# Reading a helical minibinder against a RIO1 family kinase, one change at a time

The surface in question is mostly greasy, with polar and charged residues around it. It belongs to a RIO1 family regulatory kinase/ATPase from *Streptococcus pneumoniae*, and the sequence used may be one domain of that protein. The binder covers a helix near the target's start (Asn7 to Thr11), the loop after it (Phe14 to Tyr17), a second loop (Met117 to Thr122) and a helical stretch from Tyr129 to Ser143. Val10, Phe14, Pro118 and Leu119 offer hydrophobic surface, while Arg8, Glu136 and Lys139 bring charge.

Target: MKGVPLNRWVTNNFPLYEVVDKTKDYLLRVSKIVEKLIDLTNKFHSENVYHQDLHLGNILVKDEDEISIIDWEQAVFSNDEKVVHKVAASGFRSWRETLPSEIDWYGIRQIAHYLYMPLVTTSDLTYNYVSQTRIEGKKLFESLGYTREHIDYVESLLSYLDSKCPQIENISRKM

The binder is a 64-residue helical minibinder. Two helices touch the target: helix 1 carries Phe4, Phe5, Tyr9 and Gln12, and helix 2 carries Lys23 through Met37.

Starting binder: SLDFFVNTYEYQSDNADEIDIKKIRLALMILIRIMEMQDDDSEEKKELIRRSEELLQEVEERLQ

A model of the two together, with the target as the first chain:
């Protein structure tokens, strides 16, 4: 079965105004998708493969929330490769990364924050705005009946991914 | 500052393709829900909700 791009998966599955039973498992599904992305990223990094173009459109969600990463045309095969300057056009890649691995972790971090609170479009995604919406996200999910345990676990994954991207610790951010 | 998000979506909706329009629709629905949950009756908040609802209607018309 062909997978659904993650951006479409979010628009189809995000719980709004929800009384439907399946909306209460959204955060469990998000946590599993994020765990799989982290595991896959660790795996291809251990084989000296760096994707460099991770964003919502390049992650397919298949049956049982299995994922595959597509569109490897920007990939490099050493973390020593010179990072090409990117015009600041995408919210899933930052100009601050100096290593191919850092580009991948930033992309995964931005993807995970979007799954939690999809308020930023791809052209305007920055780590500043994504991280600032977590308080609003927690309040929303509590109002939808999610347990504190499930919310806290997803937030722990977001915090782990934040720690993989130390360059986003720049404060005095716009929002 | 939720006004940043509404301003961004107003700007972007004119140039958005179908995939981006669906993202903007979802973001607006979430923003409206968040603003309605806040305990803030200010005229500024009411105007922001009105702008968001107006844009949401325009976006939904483009999606049929």
């Amino acid at each position: 079965m062909k997978g659904v791009p993650l951006n479409r998966w979010v628009t189809n599955n995000f719980p709004l105004y929800e009384v439907v039973d399946k909306t209460k498992d959204y955060l469990l599904r998000v946590s599993k998708i994020v765990e799989k992305l982290i595991d896959l990223t660790n795996k291809f990094h251990s084989e000296n493969v760096y994707h460099q173009d991770l964003h919502l459109g390049n992650i397919l969600v298949k049956d049982e929330d299995e994922i595959s990463i597509i569109d490897w045309e920007q990939a490099v095969f050493s973390n020593d490769e010179k990072v090409v300057h990117k015009v600041a056009a995408s919210g899933f890649r930052s100009w601050r990364e100096t290593l191919p691995s850092e580009i991948d972790w930033y992309g995964i971090r931005q993807i995970a924050h979007y799954l939690y609170m999809p308020l930023v479009t791809t052209s305007d995604l920055t780590y500043n705005y994504v991280s600032q919406t977590r308080i609003e996200g927690k309040k929303l999910f509590e109002s939808l009946g999610y347990t504190r345990e499930h919310i806290d676990y997803v937030e722990s994954l977001l915090s782990y991914l934040d720690s993989k991207c130390p360059q986003i610790e720049n404060i005095s951010r716009k929002m | 500052s939720l006004d940043f998000f509404v301003n961004t979506y107003e700007y972007q909706s004119d140039n958005a393709d179908e995939i981006d329009i669906k993202k903007i629709r979802l973001a607006l629905m979430i923003l409206i829900r968040i603003m309605e949950m806040q305990d803030d009756d200010s005229e500024e908040k009411k105007e922001l909700i009105r702008r968001s609802e107006e844009l949401l209607q325009e976006v939904e018309e483009r999606l049929q």

Structures and binding effects here are all computed, not measured, and any of them could be mistaken. Each design below changes the running best, and replaces it only if it ranks higher.

## 1. Phe5Pro

The first change is Phe5Pro, in the binder's helix 1. The design ranks lower than the starting binder, which stays the running best. Phe5 lies against the target's Leu119, Val120, Tyr129 and Thr133; Pro5 has no lasting contact with the target. The binder also shifts in the model, and Phe4 loses Tyr129 while Tyr9 loses its hydrogen bond to the backbone of Leu119. A likely reason is that proline cannot replace the broad hydrophobic surface of the phenylalanine ring.

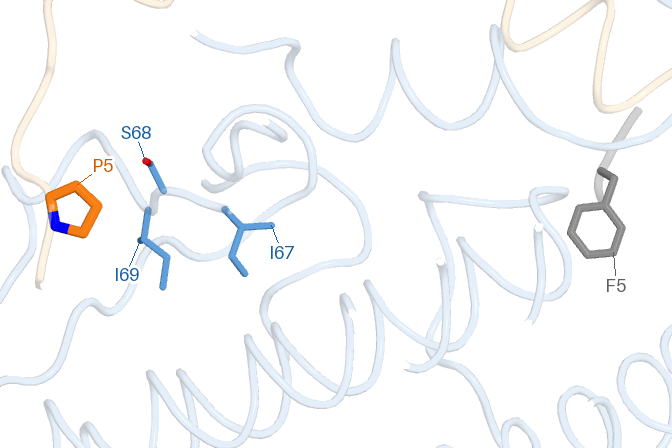
Close-up of Phe5Pro, with the old binder laid onto the new pose: old side chain gray, new one orange, and target residues Ile67, Ser68 and Ile69 blue. The close-ups each come from a single predicted structure, whose polar contacts are dashed; only those that persist from model to model count as bonds in the text.

## 2. Asp20Pro/Leu26Val

Two changes come together here: Asp20Pro, in the loop before helix 2, and Leu26Val, within that helix. Predicted affinity decreases sharply, and the running best is unchanged. In the running best, Asp20 makes only slight contact with the target's Thr122, whereas Leu26 is buried against Val10, Thr11, Phe14 and Pro118. The double variant gives no reliable model of the complex, so its new contacts cannot be read. Valine is smaller than leucine and may fill that greasy site less well, but the pair cannot be separated.

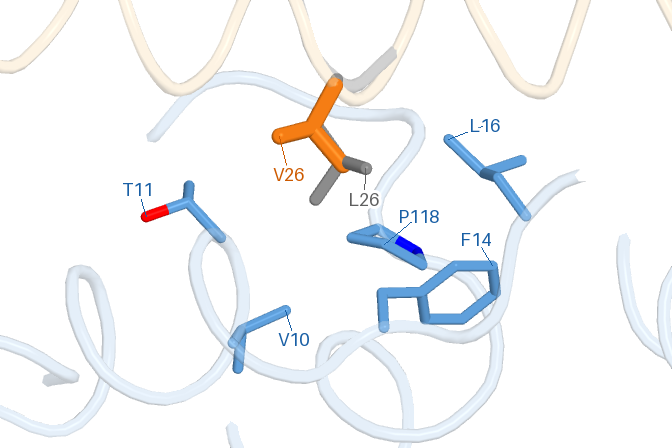
Close-up of Leu26Val, with the variant laid onto the earlier design's pose, beside target residues Val10, Thr11, Phe14, Leu16 and Pro118.

## 3. Ile30Leu/Ile34Glu

This design combines Ile30Leu and Ile34Glu, both in helix 2. It ranks far lower, and the running best stays in place. Ile30 packs against the target's Phe14, Pro118 and Leu119, and Ile34 against Glu136. Again the complex cannot be modelled reliably. One plausible cause is charge, since Glu34 would bring a negative side chain towards the negative Glu136. Ile30Leu keeps a greasy side chain of the same size, but this design alone cannot clear it.

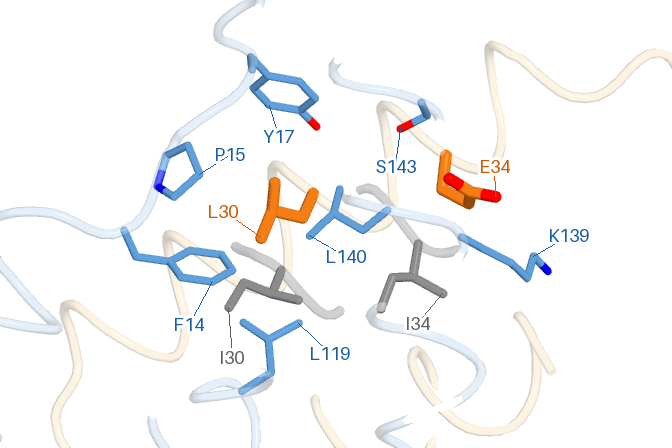
Close-up of Ile30Leu/Ile34Glu, with target residues Phe14, Pro15, Tyr17, Leu119, Lys139, Leu140 and Ser143.

## 4. Lys23Asp

Lys23Asp reverses a charge near the start of helix 2. The design ranks higher and becomes the running best. Lys23 lies along the target's Asn7 and Thr122. Asp23 gives up that packing and forms a hydrogen bond to Asn7 instead. The gain probably reflects a short polar side chain suiting the polar Asn7 better than a long lysine does.

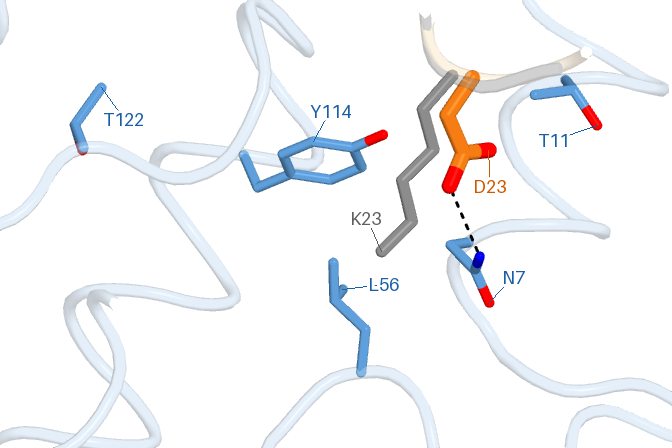
Close-up of Lys23Asp, with target residues Asn7, Thr11, Leu56, Tyr114 and Thr122.

## 5. Leu26Thr

Leu26Thr puts a smaller, more polar side chain in the middle of helix 2. It is expected to reduce affinity greatly, so the Lys23Asp design remains the running best. Leu26 packs on Val10, Thr11, Phe14 and Pro118 of the target; Thr26 keeps only a hydrogen bond to Thr11. New contacts appear elsewhere, including Ile30 on Leu16 and a hydrogen bond from Arg33 to the backbone of Leu16, yet they do not rescue the ranking. The likely cost is the lost hydrophobic packing.

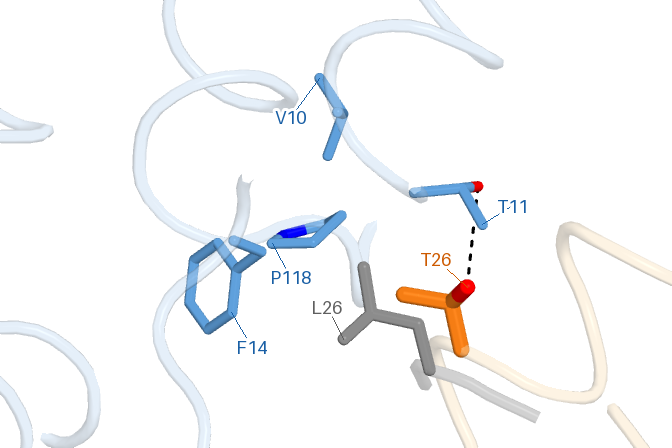
Close-up of Leu26Thr, with target residues Val10, Thr11, Phe14 and Pro118.

## 6. Leu26Phe

At the same position, Leu26Phe adds bulk while staying hydrophobic. Its ranking falls a long way below the running best, which is kept. Phe26 still packs on the target's Thr11, Phe14 and Pro118 but no longer on Val10. Farther along helix 2, Arg33 exchanges its hydrogen bond to Ser143 for one to the backbone of Leu16, and Met37 leaves Ser143. Perhaps the larger ring fits this site less comfortably than leucine, although the modest change in contacts does not fully explain so large a drop.

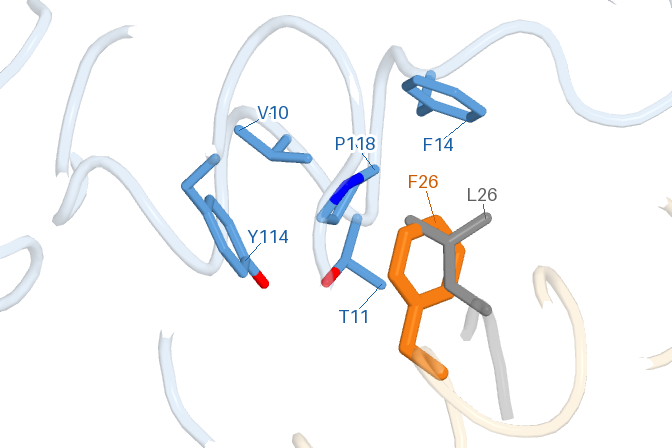
Close-up of Leu26Phe, with target residues Val10, Thr11, Phe14, Tyr114 and Pro118.

## 7. Lys22Glu/Ile24Leu

This pair sits near the start of helix 2: Lys22Glu reverses a charge, and Ile24Leu swaps one greasy side chain for another. Together they are expected to enhance affinity, and the design becomes the running best. Lys22 only grazes the target's Thr11, while Glu22 packs on Arg8 and forms a salt bridge with it. Asp20 gains a salt bridge to Arg8 too, and Ile30 reaches Leu16. Residue 24 has no lasting target contact before or after. Opposite charges offer a reasonable explanation, but the two changes are not separated here.

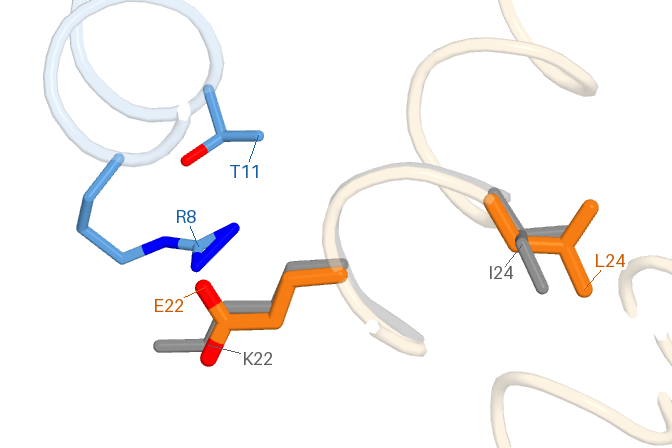
Close-up of Lys22Glu/Ile24Leu, with target residues Arg8 and Thr11.

## 8. Met29Lys

Met29Lys places a positive charge in helix 2. The design ranks level with the running best, which is retained. Both Met29 and Lys29 pack on the target's Leu16. Around them, Leu26 gains contact with Leu16, while Ile30 and Arg33 lose theirs and Phe4 leaves Leu125. Lysine's long carbon chain can probably cover Leu16 much as methionine does, which would fit the unchanged prediction.

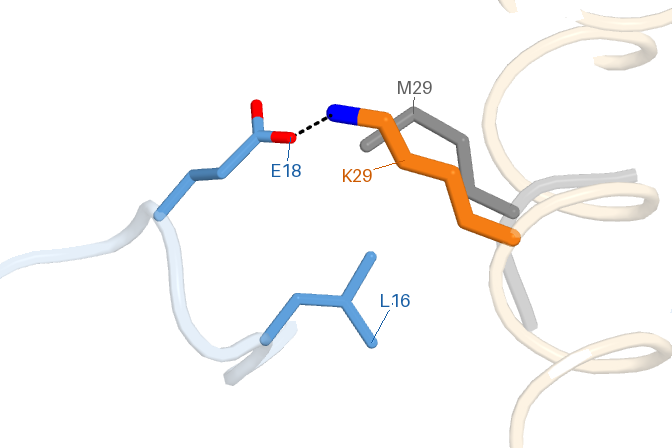
Close-up of Met29Lys, with target residues Leu16 and Glu18.

## 9. Glu22Lys

Glu22Lys restores the original lysine at position 22 while leaving Leu24 in place. Predicted affinity is essentially unchanged, and the running best stays. Glu22 packs on the target's Arg8 and pairs with its charge; Lys22 still packs there, but sets positive beside positive. The salt bridge therefore seems to add little by itself in this model, perhaps because the side chain can still lie along Arg8. That also makes it unsafe to credit Glu22 with the gain of the earlier pair.

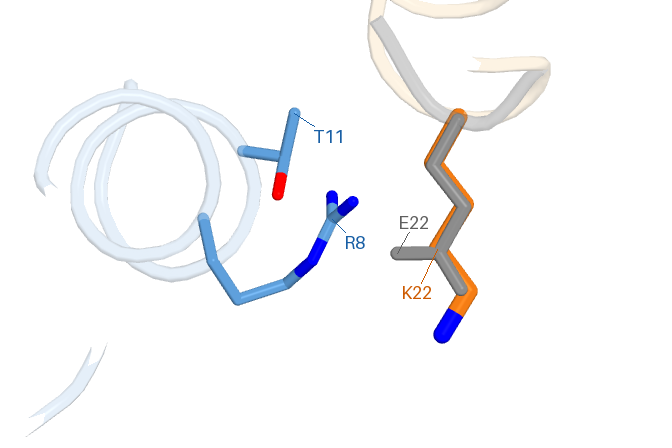
Close-up of Glu22Lys, with target residues Arg8 and Thr11.

## 10. Asp20Glu/Ile30Glu

Asp20Glu lengthens an acid in the loop before helix 2, and Ile30Glu introduces one inside the helix. The design ranks far lower, leaving the running best as it was. Asp20 forms a salt bridge with the target's Arg8, and Ile30 packs on Phe14, Leu16, Pro118 and Leu119. With both changed, no dependable model of the complex emerges. A charged side chain is a poor match for the greasy surface facing position 30, which may be the reason, though the two changes were made together.

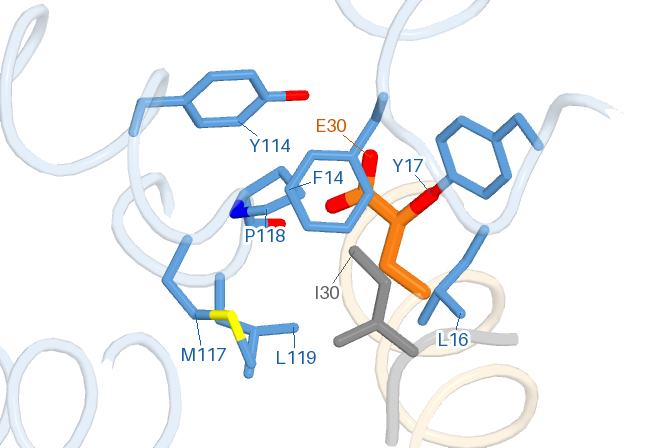
Close-up of Ile30Glu, with target residues Phe14, Leu16, Tyr17, Tyr114, Met117, Pro118 and Leu119.

## 11. Asp23Val/Arg33Tyr

Asp23Val removes a charge near the start of helix 2, and Arg33Tyr replaces another farther along. Predicted affinity drops heavily, so the running best holds. Asp23 has a hydrogen bond to the target's Asn7 and a salt bridge with Arg8; Val23 has neither and only skims Asn7, Thr11 and Tyr114. Tyr33 keeps Arg33's packing on Leu16, Tyr17 and Leu140 and adds a hydrogen bond to Ser143. The lost polar contacts at position 23 are a plausible cause, but the share of each change remains unknown.

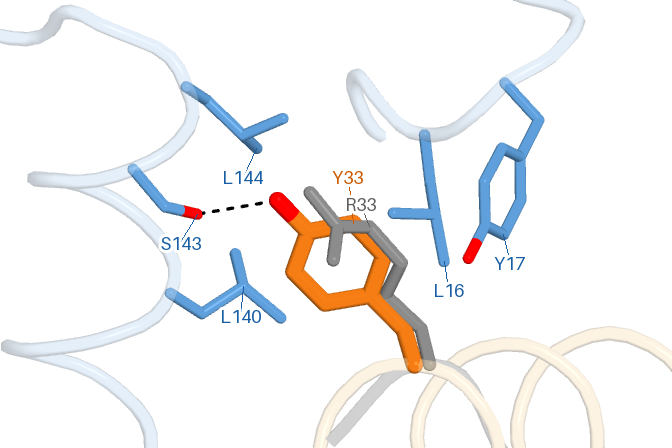
Close-up of Arg33Tyr, with target residues Leu16, Tyr17, Leu140, Ser143 and Leu144.

## 12. Leu26Lys

Leu26Lys puts a charge at the center of helix 2's greasy face. It is expected to reduce affinity severely, and the running best is kept. Leu26 packs on the target's Val10, Thr11, Phe14 and Pro118, whereas Lys26 holds only Thr11, through packing and a hydrogen bond. The binder shifts, and Glu22 loses both its packing and its salt bridge with Arg8. The likely problem is a charged group where the target offers mainly hydrophobic surface.

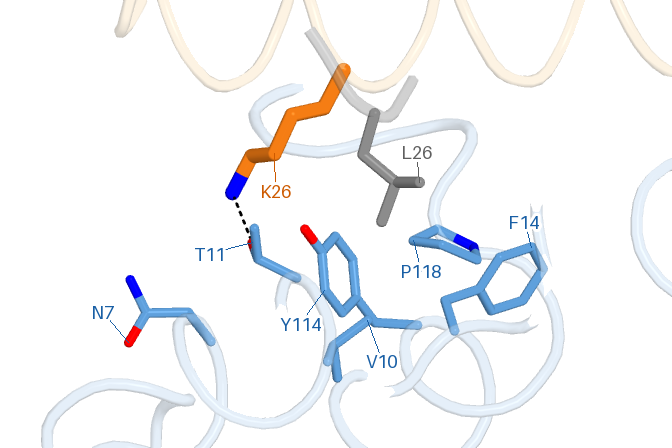
Close-up of Leu26Lys, with target residues Asn7, Val10, Thr11, Phe14, Tyr114 and Pro118.

## 13. Asp20Glu/Ile30Leu

Asp20Glu returns, this time beside Ile30Leu. The design performs about as well as the running best in the predictions, so nothing is carried forward. Glu20 keeps the salt bridge with the target's Arg8 and adds a hydrogen bond to Asn7. Leu30 keeps all of Ile30's contacts, on Phe14, Leu16, Pro118 and Leu119, and gains Met117. Both swaps preserve the character of the original side chain, which probably explains the tie. Small opposing effects could still be hidden in the pair.

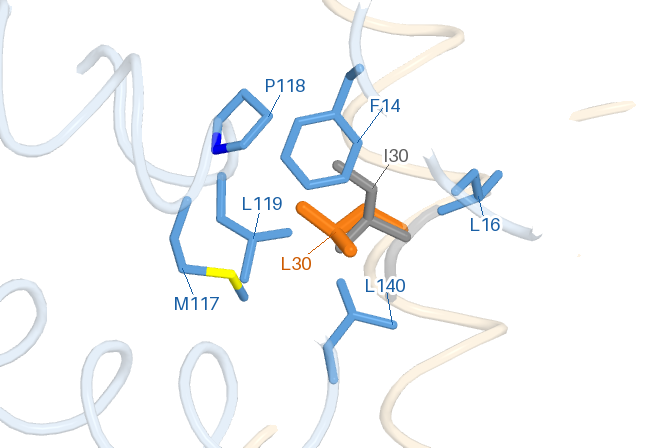
Close-up of Ile30Leu, with target residues Phe14, Leu16, Met117, Pro118, Leu119 and Leu140.

## 14. Asp20Leu

Asp20Leu swaps the loop's acid for a greasy side chain. This design ranks lower, and the running best is unchanged. Asp20 forms a salt bridge with the target's Arg8, while Leu20 makes no lasting contact. Asp23 also loses its salt bridge with Arg8, and Leu26 loses its packing on Thr11. The simplest inference is that an uncharged leucine cannot replace the acid's attraction to arginine.

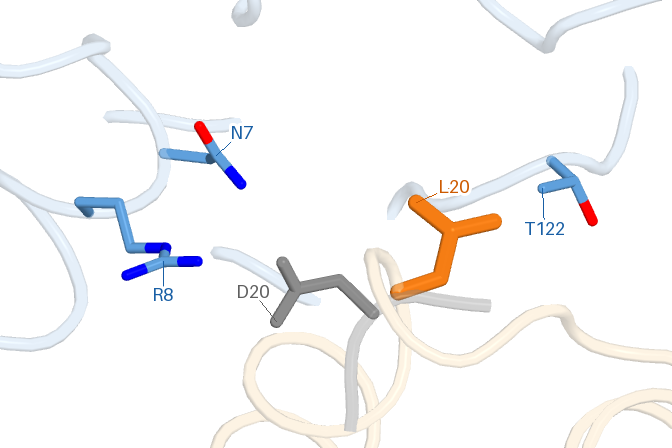
Close-up of Asp20Leu, with target residues Asn7, Arg8 and Thr122.

## 15. Tyr9Glu

Tyr9Glu replaces an aromatic residue in helix 1 with an acid. Predicted affinity increases, and this design becomes the running best. Tyr9 packs on the target's Leu119 and hydrogen-bonds to its backbone; Glu9 makes no lasting contact. Nearby, Phe4 gains Leu119, Gln132 and Thr133 but loses Leu125, and Phe5 gives up Leu119 and Tyr129. The new Phe4 packing may compensate, but the contacts do not clearly explain why losing Tyr9 should help.

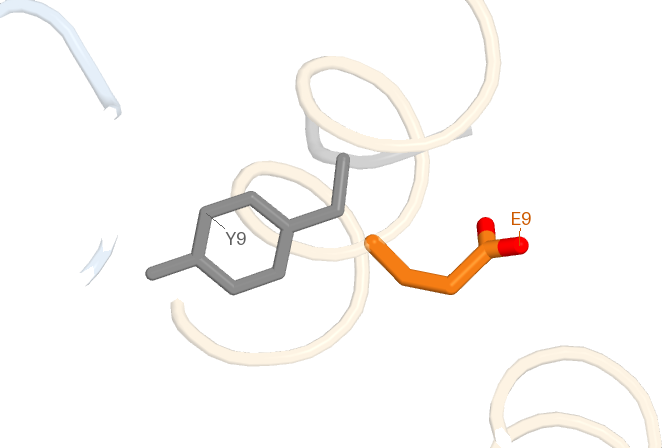
Close-up of Tyr9Glu, with the old binder laid onto the new pose; no target residue lies close enough to be drawn.

## 16. Asp23Phe

Asp23Phe tests a large aromatic side chain near the start of helix 2. The design ranks lower, so the running best stands. Asp23 has its hydrogen bond to the target's Asn7 and its salt bridge with Arg8; Phe23 has neither, and only brushes Thr11 and Tyr114. Glu22 stops packing on Arg8, and Ile19 leaves Val120, though Tyr11 gains a hydrogen bond to Thr121. A greasy ring probably cannot replace the acid's polar and charged contacts.

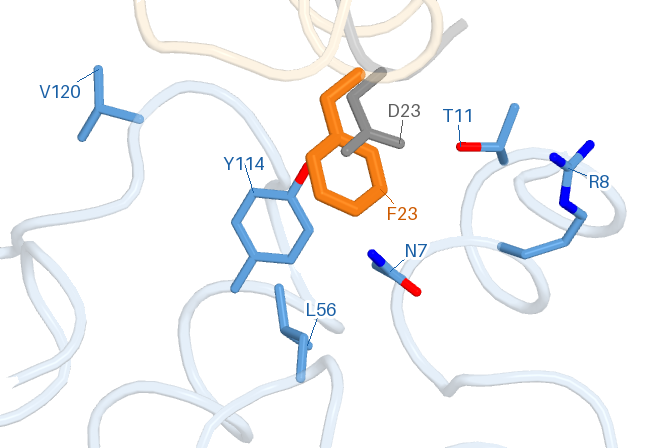
Close-up of Asp23Phe, with target residues Asn7, Arg8, Thr11, Leu56, Tyr114 and Val120.

## The overall best

The best design is the Tyr9Glu one, which also carries Lys22Glu, Lys23Asp and Ile24Leu. It ranks far above the starting binder, and its modelled interface is confident.

Final binder: SLDFFVNTEEYQSDNADEIDIEDLRLALMILIRIMEMQDDDSEEKKELIRRSEELLQEVEERLQ

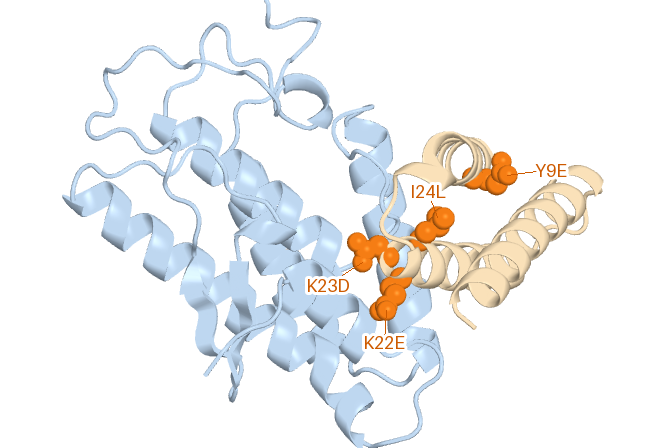
The whole final complex, with the target pale blue, the binder pale orange and the side chains that differ from the starting binder shown as orange spheres.

## What this target wants from a binder

The predictions favor a greasy core on helix 2 with acids at its leading end. Position 26 is the most demanding: leucine packs on the target's Val10, Thr11, Phe14 and Pro118, and threonine, phenylalanine and lysine each rank far lower. Valine also failed there, but only alongside Asp20Pro. Position 30 wants a hydrophobic side chain against Phe14, Met117, Pro118 and Leu119. Leucine appears acceptable, while glutamate is best avoided, a reading supported by Asp20Glu being tolerated when paired with leucine instead.

Near Asn7 and Arg8, acids suit positions 20 and 23. Asp23 outranks both lysine and phenylalanine, and Asp20 outranks leucine, with glutamate a likely substitute. Position 22 is more forgiving: its salt bridge with Arg8 looks attractive, yet lysine ranks about the same. The benefit that arrived with Lys22Glu/Ile24Leu therefore cannot be pinned on the charge.

On helix 1, the predictions favor keeping Phe5 over proline, and in the final model Phe4 packs across Leu119, Tyr129, Gln132, Thr133 and Glu136. Tyr9 is a caution against counting contacts: glutamate ranks higher there despite touching nothing. Position 29 accepts methionine or lysine over Leu16. Ile34 and Arg33 also sit at the interface, but they were changed only in pairs, so a glutamate at 34 is a suspected hazard and the need for arginine at 33 remains open.